Q: What is the starting design, and how does it sit on its target?
The target, a DUF1232 domain-containing protein from Bacillales: MADWKTTYTHFLKQAKEDIRDREQLGDLLVQGERALAKVTVDVASNEISNIEREEELTLYFQMKQMLNMLRALYNEQFEMQADKQEELVAAILYFVSPFDAIPDDVPLGLFDDAQVIDYVHEQLASDIDRFHNDM
The starting 83-residue minibinder: MKLIFESDNFIVEIDFREDYNNLYLTMRRKDGGKIKFAPFEPGEPEKEEEDPEEIKKRVFEEFEEIIELLKAAGFELKEEEEQ

Co-folded model of the target and the binder:
């Protein structure tokens, strides 16, 4: 059972439109950086366990990586196949979207950022390796 | 410069490459799992500025921010190497 996959499919559809619109991609970069800043506040908080803090830090680094890749795409300094660009953008949309931004006709799934990010990391593994080597 | 940070469950290695104005970071679980990361932003100008000193400054500020985040998450610096 993969409740996050229904919600992810919604963002994948949105990503197909967004990769054609530089203004939308620029807005997403801004939203992503703001969302990362919120994660840093959570990591610095003493209100969560050390295990939870490590998991948040893992999410932070993975999302920072994805935002760096999106910024490189936006600045035309890195290339990816369109379907891989859609996966990258969908993962970031999933991460930055608040619960109330999901349309009413999309079933309310669990927001499991870690599962979505792990999935996308696997789909983008070769692109991630290439980004490491080229940049 | 290479730093190694350690927590109960994780090891984080940061390689600050001054020659390329970039950061390389890997994070791995001590039980053998591995998490790969791309380099942090390579110091490109956002406003078409090409001042190398501003790029270096921005990359170094990100490096310092990551160190503070690791410390806040309970990691301890275990090794420091100049390269």
């Amino acid at each position: 059972m993969a409740d996050w996959k229904t919600t992810y499919t919604h963002f994948l559809k949105q990503a197909k439109e967004d990769i054609r619109d530089r203004e939308q991609l620029g807005d997403l970069l801004v939203q992503g950086e703001r969302a990362l800043a919120k994660v840093t506040v959570d990591v610095a908080s003493n209100e969560i366990s050390n295990i939870e803090r490590e998991e948040e830090l893992t999410l932070y680094f993975q999302m920072k990586q994805m935002l760096n890749m999106l910024r490189a795409l936006y600045n035309e300094q890195f290339e990816m196949q369109a379907d891989k660009q859609e996966e990258l953008v969908a993962a970031i949309l999933y991460f930055v979207s608040p619960f109330d931004a999901i349309p009413d006709d999309v079933p309310l799934g669990l927001f499991d950022d870690a599962q979505v990010i792990d999935y996308v990391h696997e789909q983008l593994a070769s692109d991630i390796d290439r980004f490491h080597n080229d940049m | 410069m290479k730093l190694i940070f350690e927590s109960d469950n994780f090891i984080v290695e940061i390689d600050f490459r001054e020659d390329y104005n970039n950061l390389y970071l890997t994070m791995r679980r001590k039980d053998g799992g591995k998490i790969k990361f791309a380099p942090f932003e390579p110091g490109e100008p956002e406003k078409e500025e090409e001042d190398p000193e501003e790029i270096k400054k921005r990359v170094f500020e990100e490096f310092e921010e990551i160190i503070e985040l690791l410390k806040a998450a309970g990691f301890e610096l275990k090794e420091e190497e100049e390269q």

A: All structures and binding effects here are model predictions, not experimental findings. The binder lies across a mostly helical surface. Its L25, M27, F37, F40 and I66 gather around target F61, while its L69, L70 and F75 cover target L57. Binder S7 and N9 hydrogen-bond to target E54.

Q: Is predicted binding lower or higher after N9→K + F37→H?

A: Lower, with no reliable pose. Loop residue N9 bonded to target E54, and strand residue F37 lay against target F61 and Q62. Lysine could suit that glutamate, so the more polar histidine may be the problem. The starting design stays.

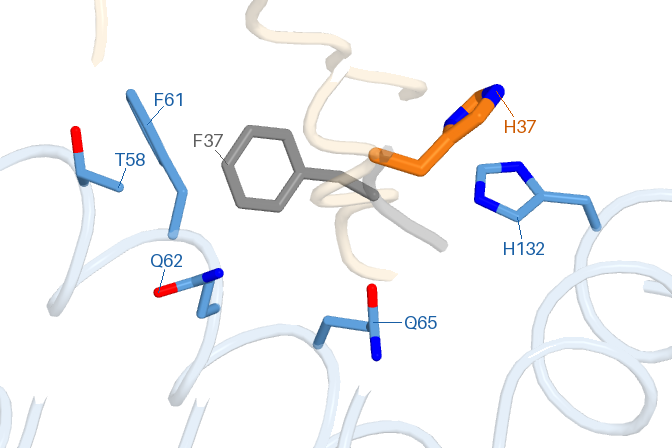
F37→H overlaid on the earlier pose near target F61, Q62 and H132, with the old side chain gray, the new orange and target residues blue. Throughout, dashed lines are the polar contacts of just the one model drawn; the text follows the consensus of the predictions, so the two can differ.

Q: What is the predicted impact of F37→R + E46→L?

A: Binding strength decreases, and the placement becomes uncertain. Loop residue E46 had no stable partner, so the likelier cost is putting a charge where F37 met target F61.

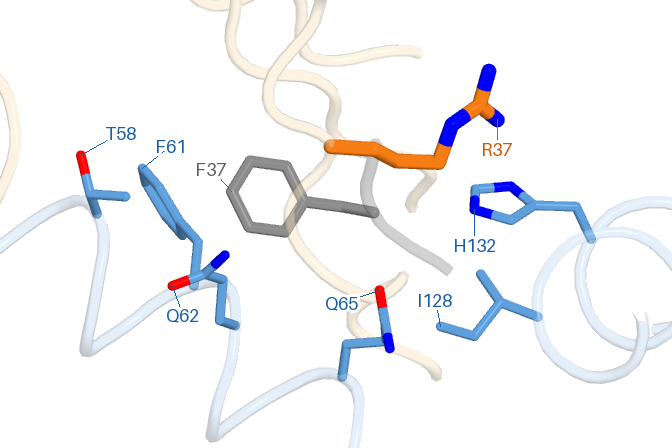
F37→R overlaid on the earlier pose near target F61, Q62 and H132.

Q: What happens to modelled binding with L25→I + M27→L + E46→D + F75→A?

A: It probably stays level, so the starting design stays. I25 still meets target F61, but L27 only grazes target T58 and F61, and D46 remains free. A75 lets go of target L57. Binder F10 now reaches that leucine and binder K36 pairs with target D129, perhaps compensating.

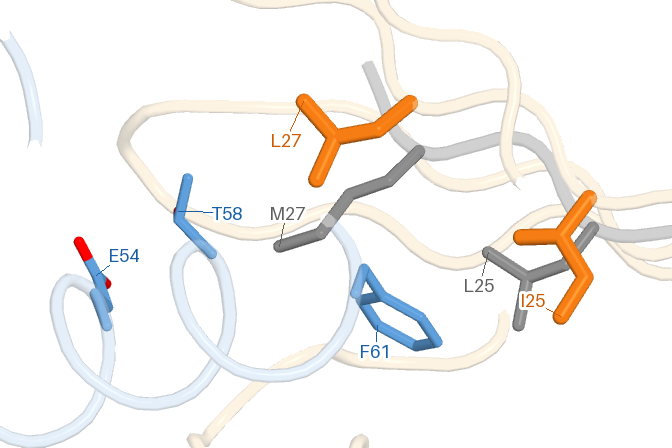
M27→L and L25→I beside target E54, T58 and F61.

Q: Is predicted binding lower or higher after N9→R + A38→K?

A: Neither; essentially the same, and neither is kept. R9 forms salt bridges with target E54 and E55. In the fourth strand, K38 keeps target H132 but loses alanine's contact with target F131, and binder F37 and P39 each lose a contact with that histidine. Gains and losses may cancel.

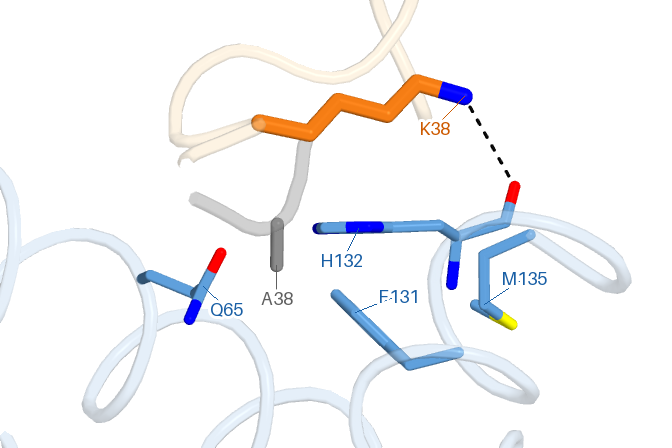
A38→K beside target Q65, F131 and H132.

Q: How do Y24→Q + L25→R + L69→A + A73→L affect computed binding strength?

A: It decreases sharply, with no dependable pose. Y24 was peripheral, but L25 touched target F61, helix residue L69 covered target T40, V43, L57 and Y60, and A73 met target R53. Burying a charge, leaving a cavity or crowding the helix could each hurt.

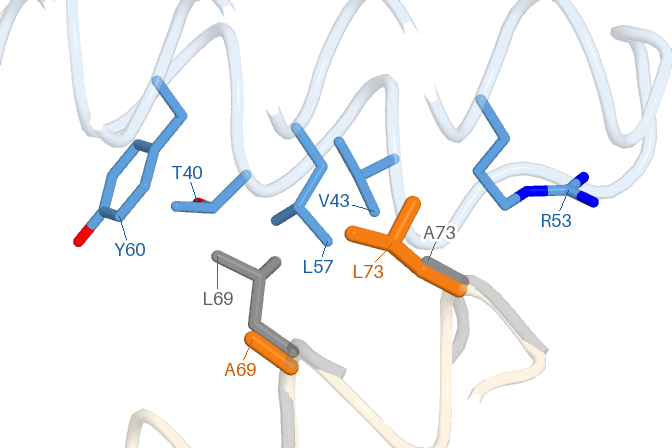
A73→L and L69→A overlaid on the earlier pose near target V43, R53, L57 and Y60.

Q: What happens in the model with L25→Y + F37→Y?

A: Binding probably deteriorates greatly, and no clear pose emerges. Both residues bordered target F61. Tyrosine adds bulk at 25 and a hydroxyl at both positions, which this nonpolar patch may not accommodate.

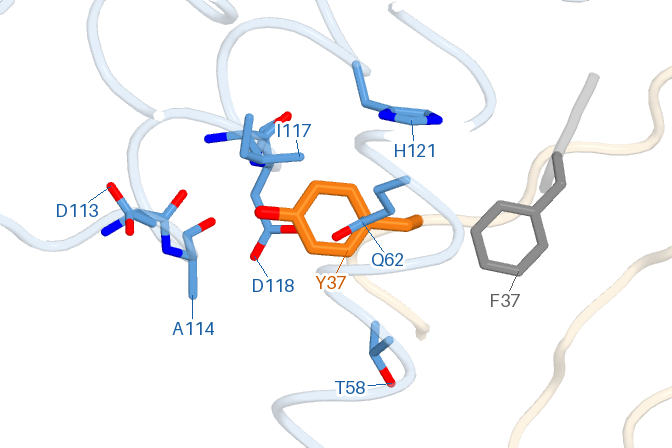
F37→Y overlaid on the earlier pose near target T58, Q62, I117 and H121.

Q: Is predicted binding lower or higher after F37→V + F75→R?

A: Much lower, with the placement unresolved. The rings covered target F61 and L57, respectively. Valine is nonpolar but short, and arginine brings charge to a leucine. The earlier design with A75 held level, so losing that ring alone seems an insufficient explanation.

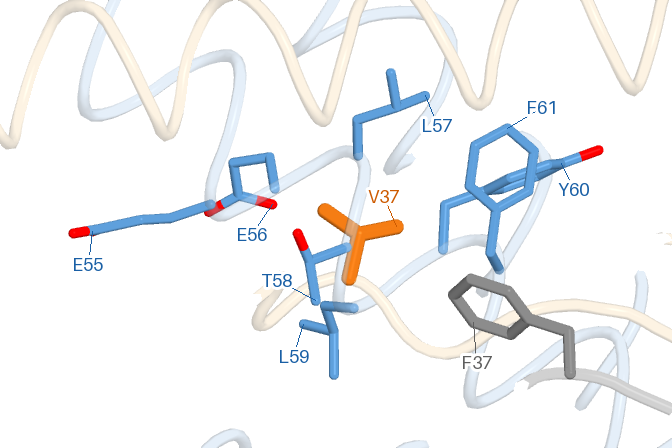
F37→V overlaid on the earlier pose near target L57, T58 and F61.

Q: What is the predicted impact of D8→S + M27→F + E44→Q + L69→A?

A: Binding strength decreases steeply, without a trustworthy pose. D8 only brushed target E54, and loop residue E44 bonded to target Q77. A rigid ring at 27 might crowd target T58 and F61, while alanine at 69 again removes a broad hydrophobic contact.

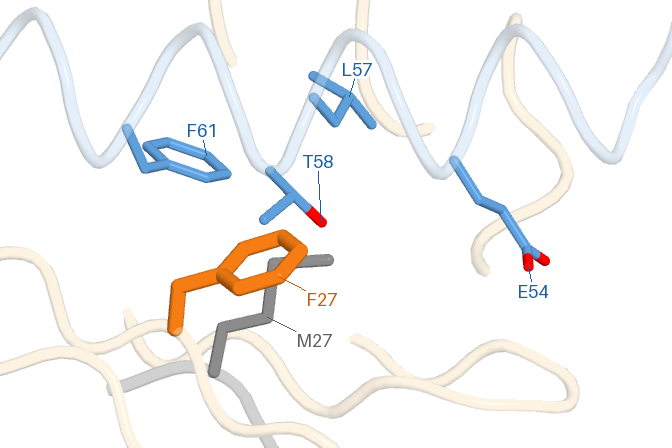
M27→F beside target L57, T58 and F61.

Q: What happens to modelled binding with S7→H + L25→S + A38→Q + E44→W?

A: It probably deteriorates, and the pose is uncertain. The mutations disturb hydrogen bonds to target E54 and Q77, and put polar groups where L25 met target F61 and A38 met target F131. No single cause stands out.

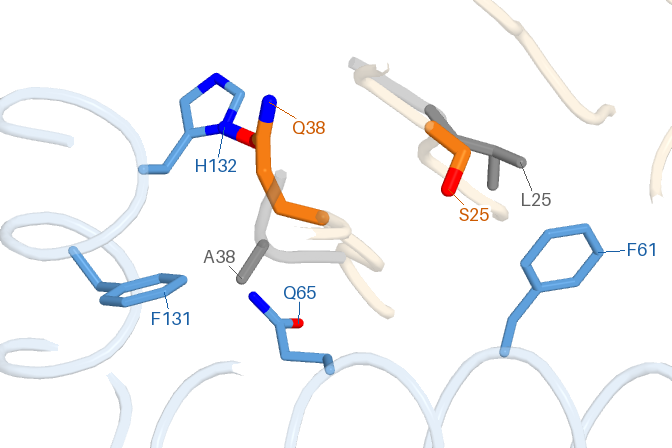
A38→Q and L25→S near target F61, Q65, F131 and H132.

Q: Is predicted binding lower or higher after K36→L + F37→E + P39→K + F40→K?

A: Far lower, with no convincing pose. K36 was marginal, but F37 and F40 flanked target F61, and P39 rested on target H132. Three new charges probably spoil this strand's nonpolar face.

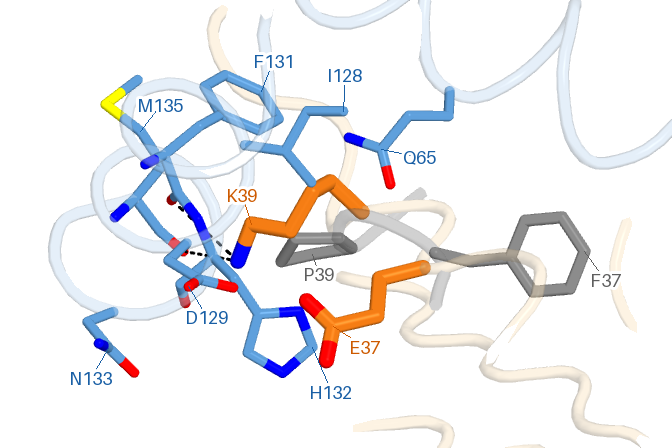
F37→E and P39→K near target Q65, F131 and H132.

Q: How do E44→S + E65→L affect computed binding strength?

A: It increases, making this the best design so far. S44 keeps the hydrogen bond to target Q77, and helix residue L65 brushes target Y60, where glutamate had no lasting contact. A nonpolar neighbor may suit that ring, though such small contact changes explain little.

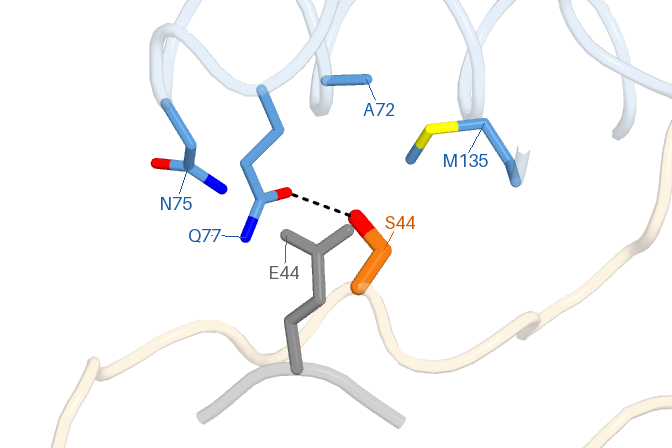
E44→S near target N75 and Q77.

Q: What happens to modelled binding when that design carries A38→Q + A73→L?

A: It probably deteriorates badly, leaving no reliable pose, so both are dropped. The alanines sat against target F131 and R53, respectively. Crowding at 73 is plausible; size alone is less persuasive at 38, where lysine was tolerated.

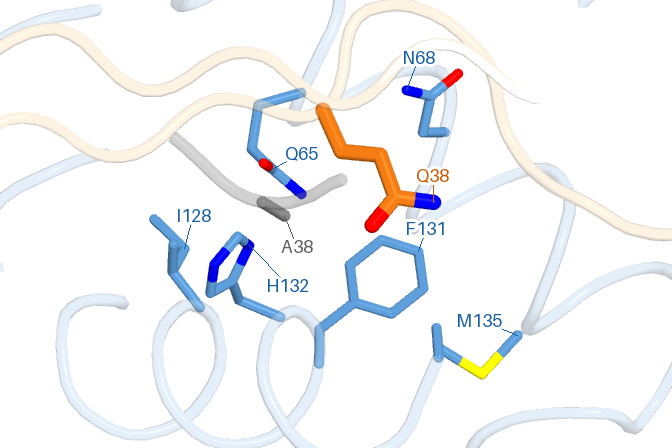
A38→Q near target Q65, F131 and H132.

Q: Is predicted binding lower or higher after M27→Q + A38→K + P39→L + E46→L?

A: Higher, and all four join the best design so far. Q27 still lies against target T58 and adds a hydrogen bond to it. L39 trades proline's contacts with target N68 and H132 for target F61 and K64. K38 makes only glancing contact, and L46 nothing steady. The new bond and the leucine's packing are plausible contributors.

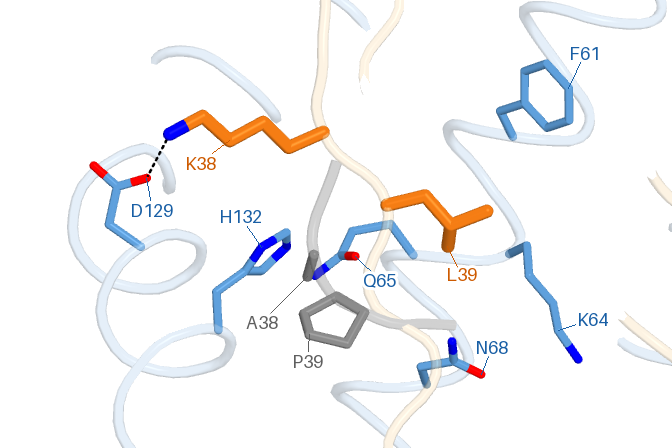
A38→K and P39→L near target F61, K64, Q65 and H132, with the old binder overlaid on the new pose.

Q: What is the predicted impact of N9→R + E48→K?

A: Binding strength increases, and both enter the best design so far. R9 forms a salt bridge with target E54 and a hydrogen bond to the backbone of target I51. Loop residue K48 just grazes target N75, and binder I35 and K36 gain target H121. An earlier design with R9 stayed level, so its value may depend on the accompanying residues.

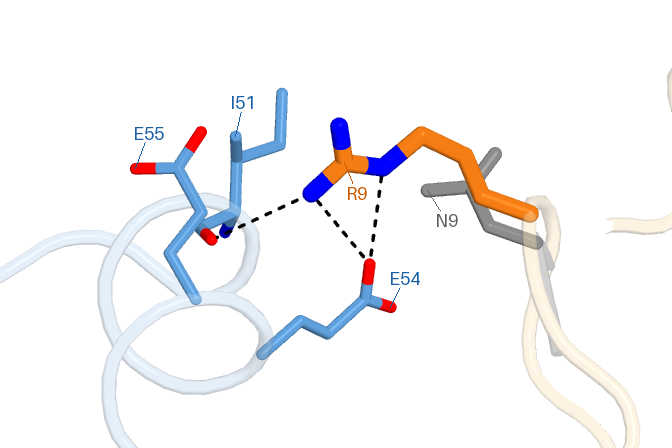
N9→R beside target I51, E54 and E55.

Q: What happens to modelled binding with Q27→V + A72→D?

A: It probably deteriorates greatly. V27 loses target T58 and scarcely reaches target F61. Helix residue D72 presses against target V43 and A44, a likely poor setting for a charge. Binder R9 also loses its bond to target I51.

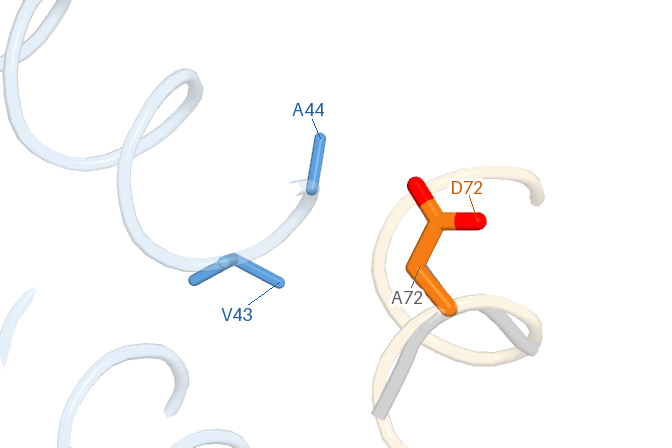
A72→D against target V43 and A44.

Q: Is predicted binding lower or higher after F10→L + I35→R + K47→Q + L65→M?

A: Much lower, although loop residue R35 gains a salt bridge with target D118. L10 and M65 keep target E54 and Y60, respectively, but Q47 loses target R71. The pose shifts, and binder Q27 stops packing against target T58 and F61, which may outweigh the new ion pair.

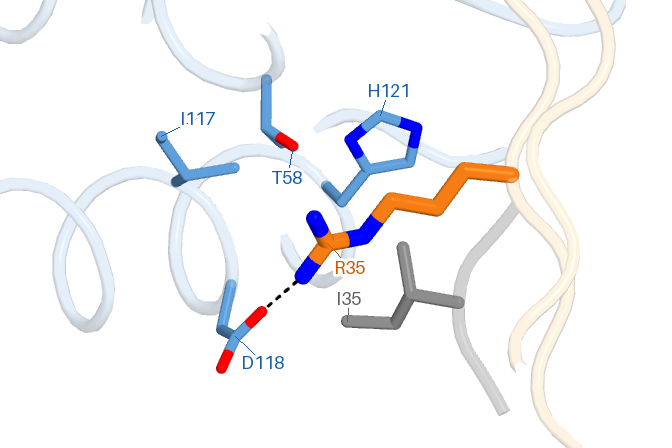
I35→R near target D118 and H121, with the old binder overlaid on the new pose.

Q: How do D8→H + Q27→I affect computed binding strength?

A: It decreases. H8 stays marginal at target E54. I27 keeps target F61 but, like valine, cannot hydrogen-bond to target T58, and binder R9 again loses target I51. This suggests glutamine's amide matters in this background.

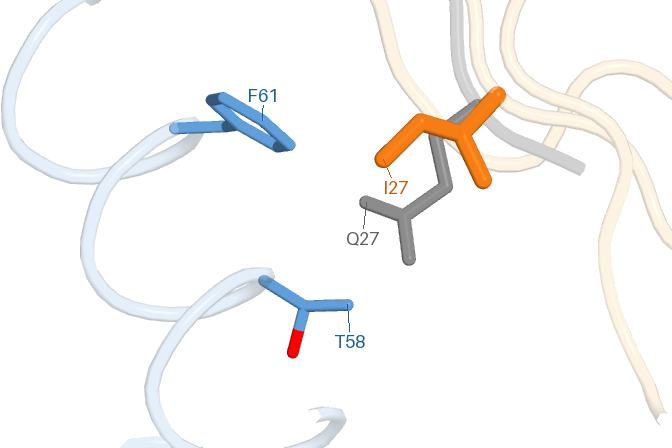
Q27→I beside target T58 and F61.

Q: Which design is best overall?

A: The one with N9→R + M27→Q + A38→K + P39→L + E44→S + E46→L + E48→K + E65→L. Its predicted binding is far stronger than at the start, and its interface is confidently modelled.
Its sequence: MKLIFESDRFIVEIDFREDYNNLYLTQRRKDGGKIKFKLFEPGSPLKKEEDPEEIKKRVFEEFELIIELLKAAGFELKEEEEQ

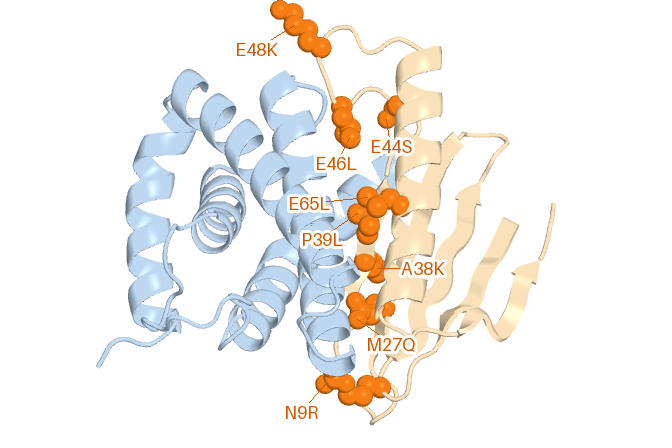
The final complex, target pale blue and binder pale orange, with side chains changed from the start as orange spheres.

Q: What does this target want from a binder?

A: The predictions favor a hydrophobic center: binder L25, L39, I66, L69 and L70 over target L57, Y60 and F61, with L65 alongside. Binder F37 covers target T58, Q62, I117 and H121, and binder F40 meets target F131, H132 and M135. Around them, the predictions favor matched polar partners: glutamine at 27 for target T58, arginine at 9 for target E54, and glutamates at 41 and 62 for target K64.

They disfavor replacing binder F37, shrinking L69, enlarging A73, or introducing polar residues at 25, valine or isoleucine at 27, glutamine at 38 or aspartate at 72. Every mutation came with others, so these preferences remain inferences.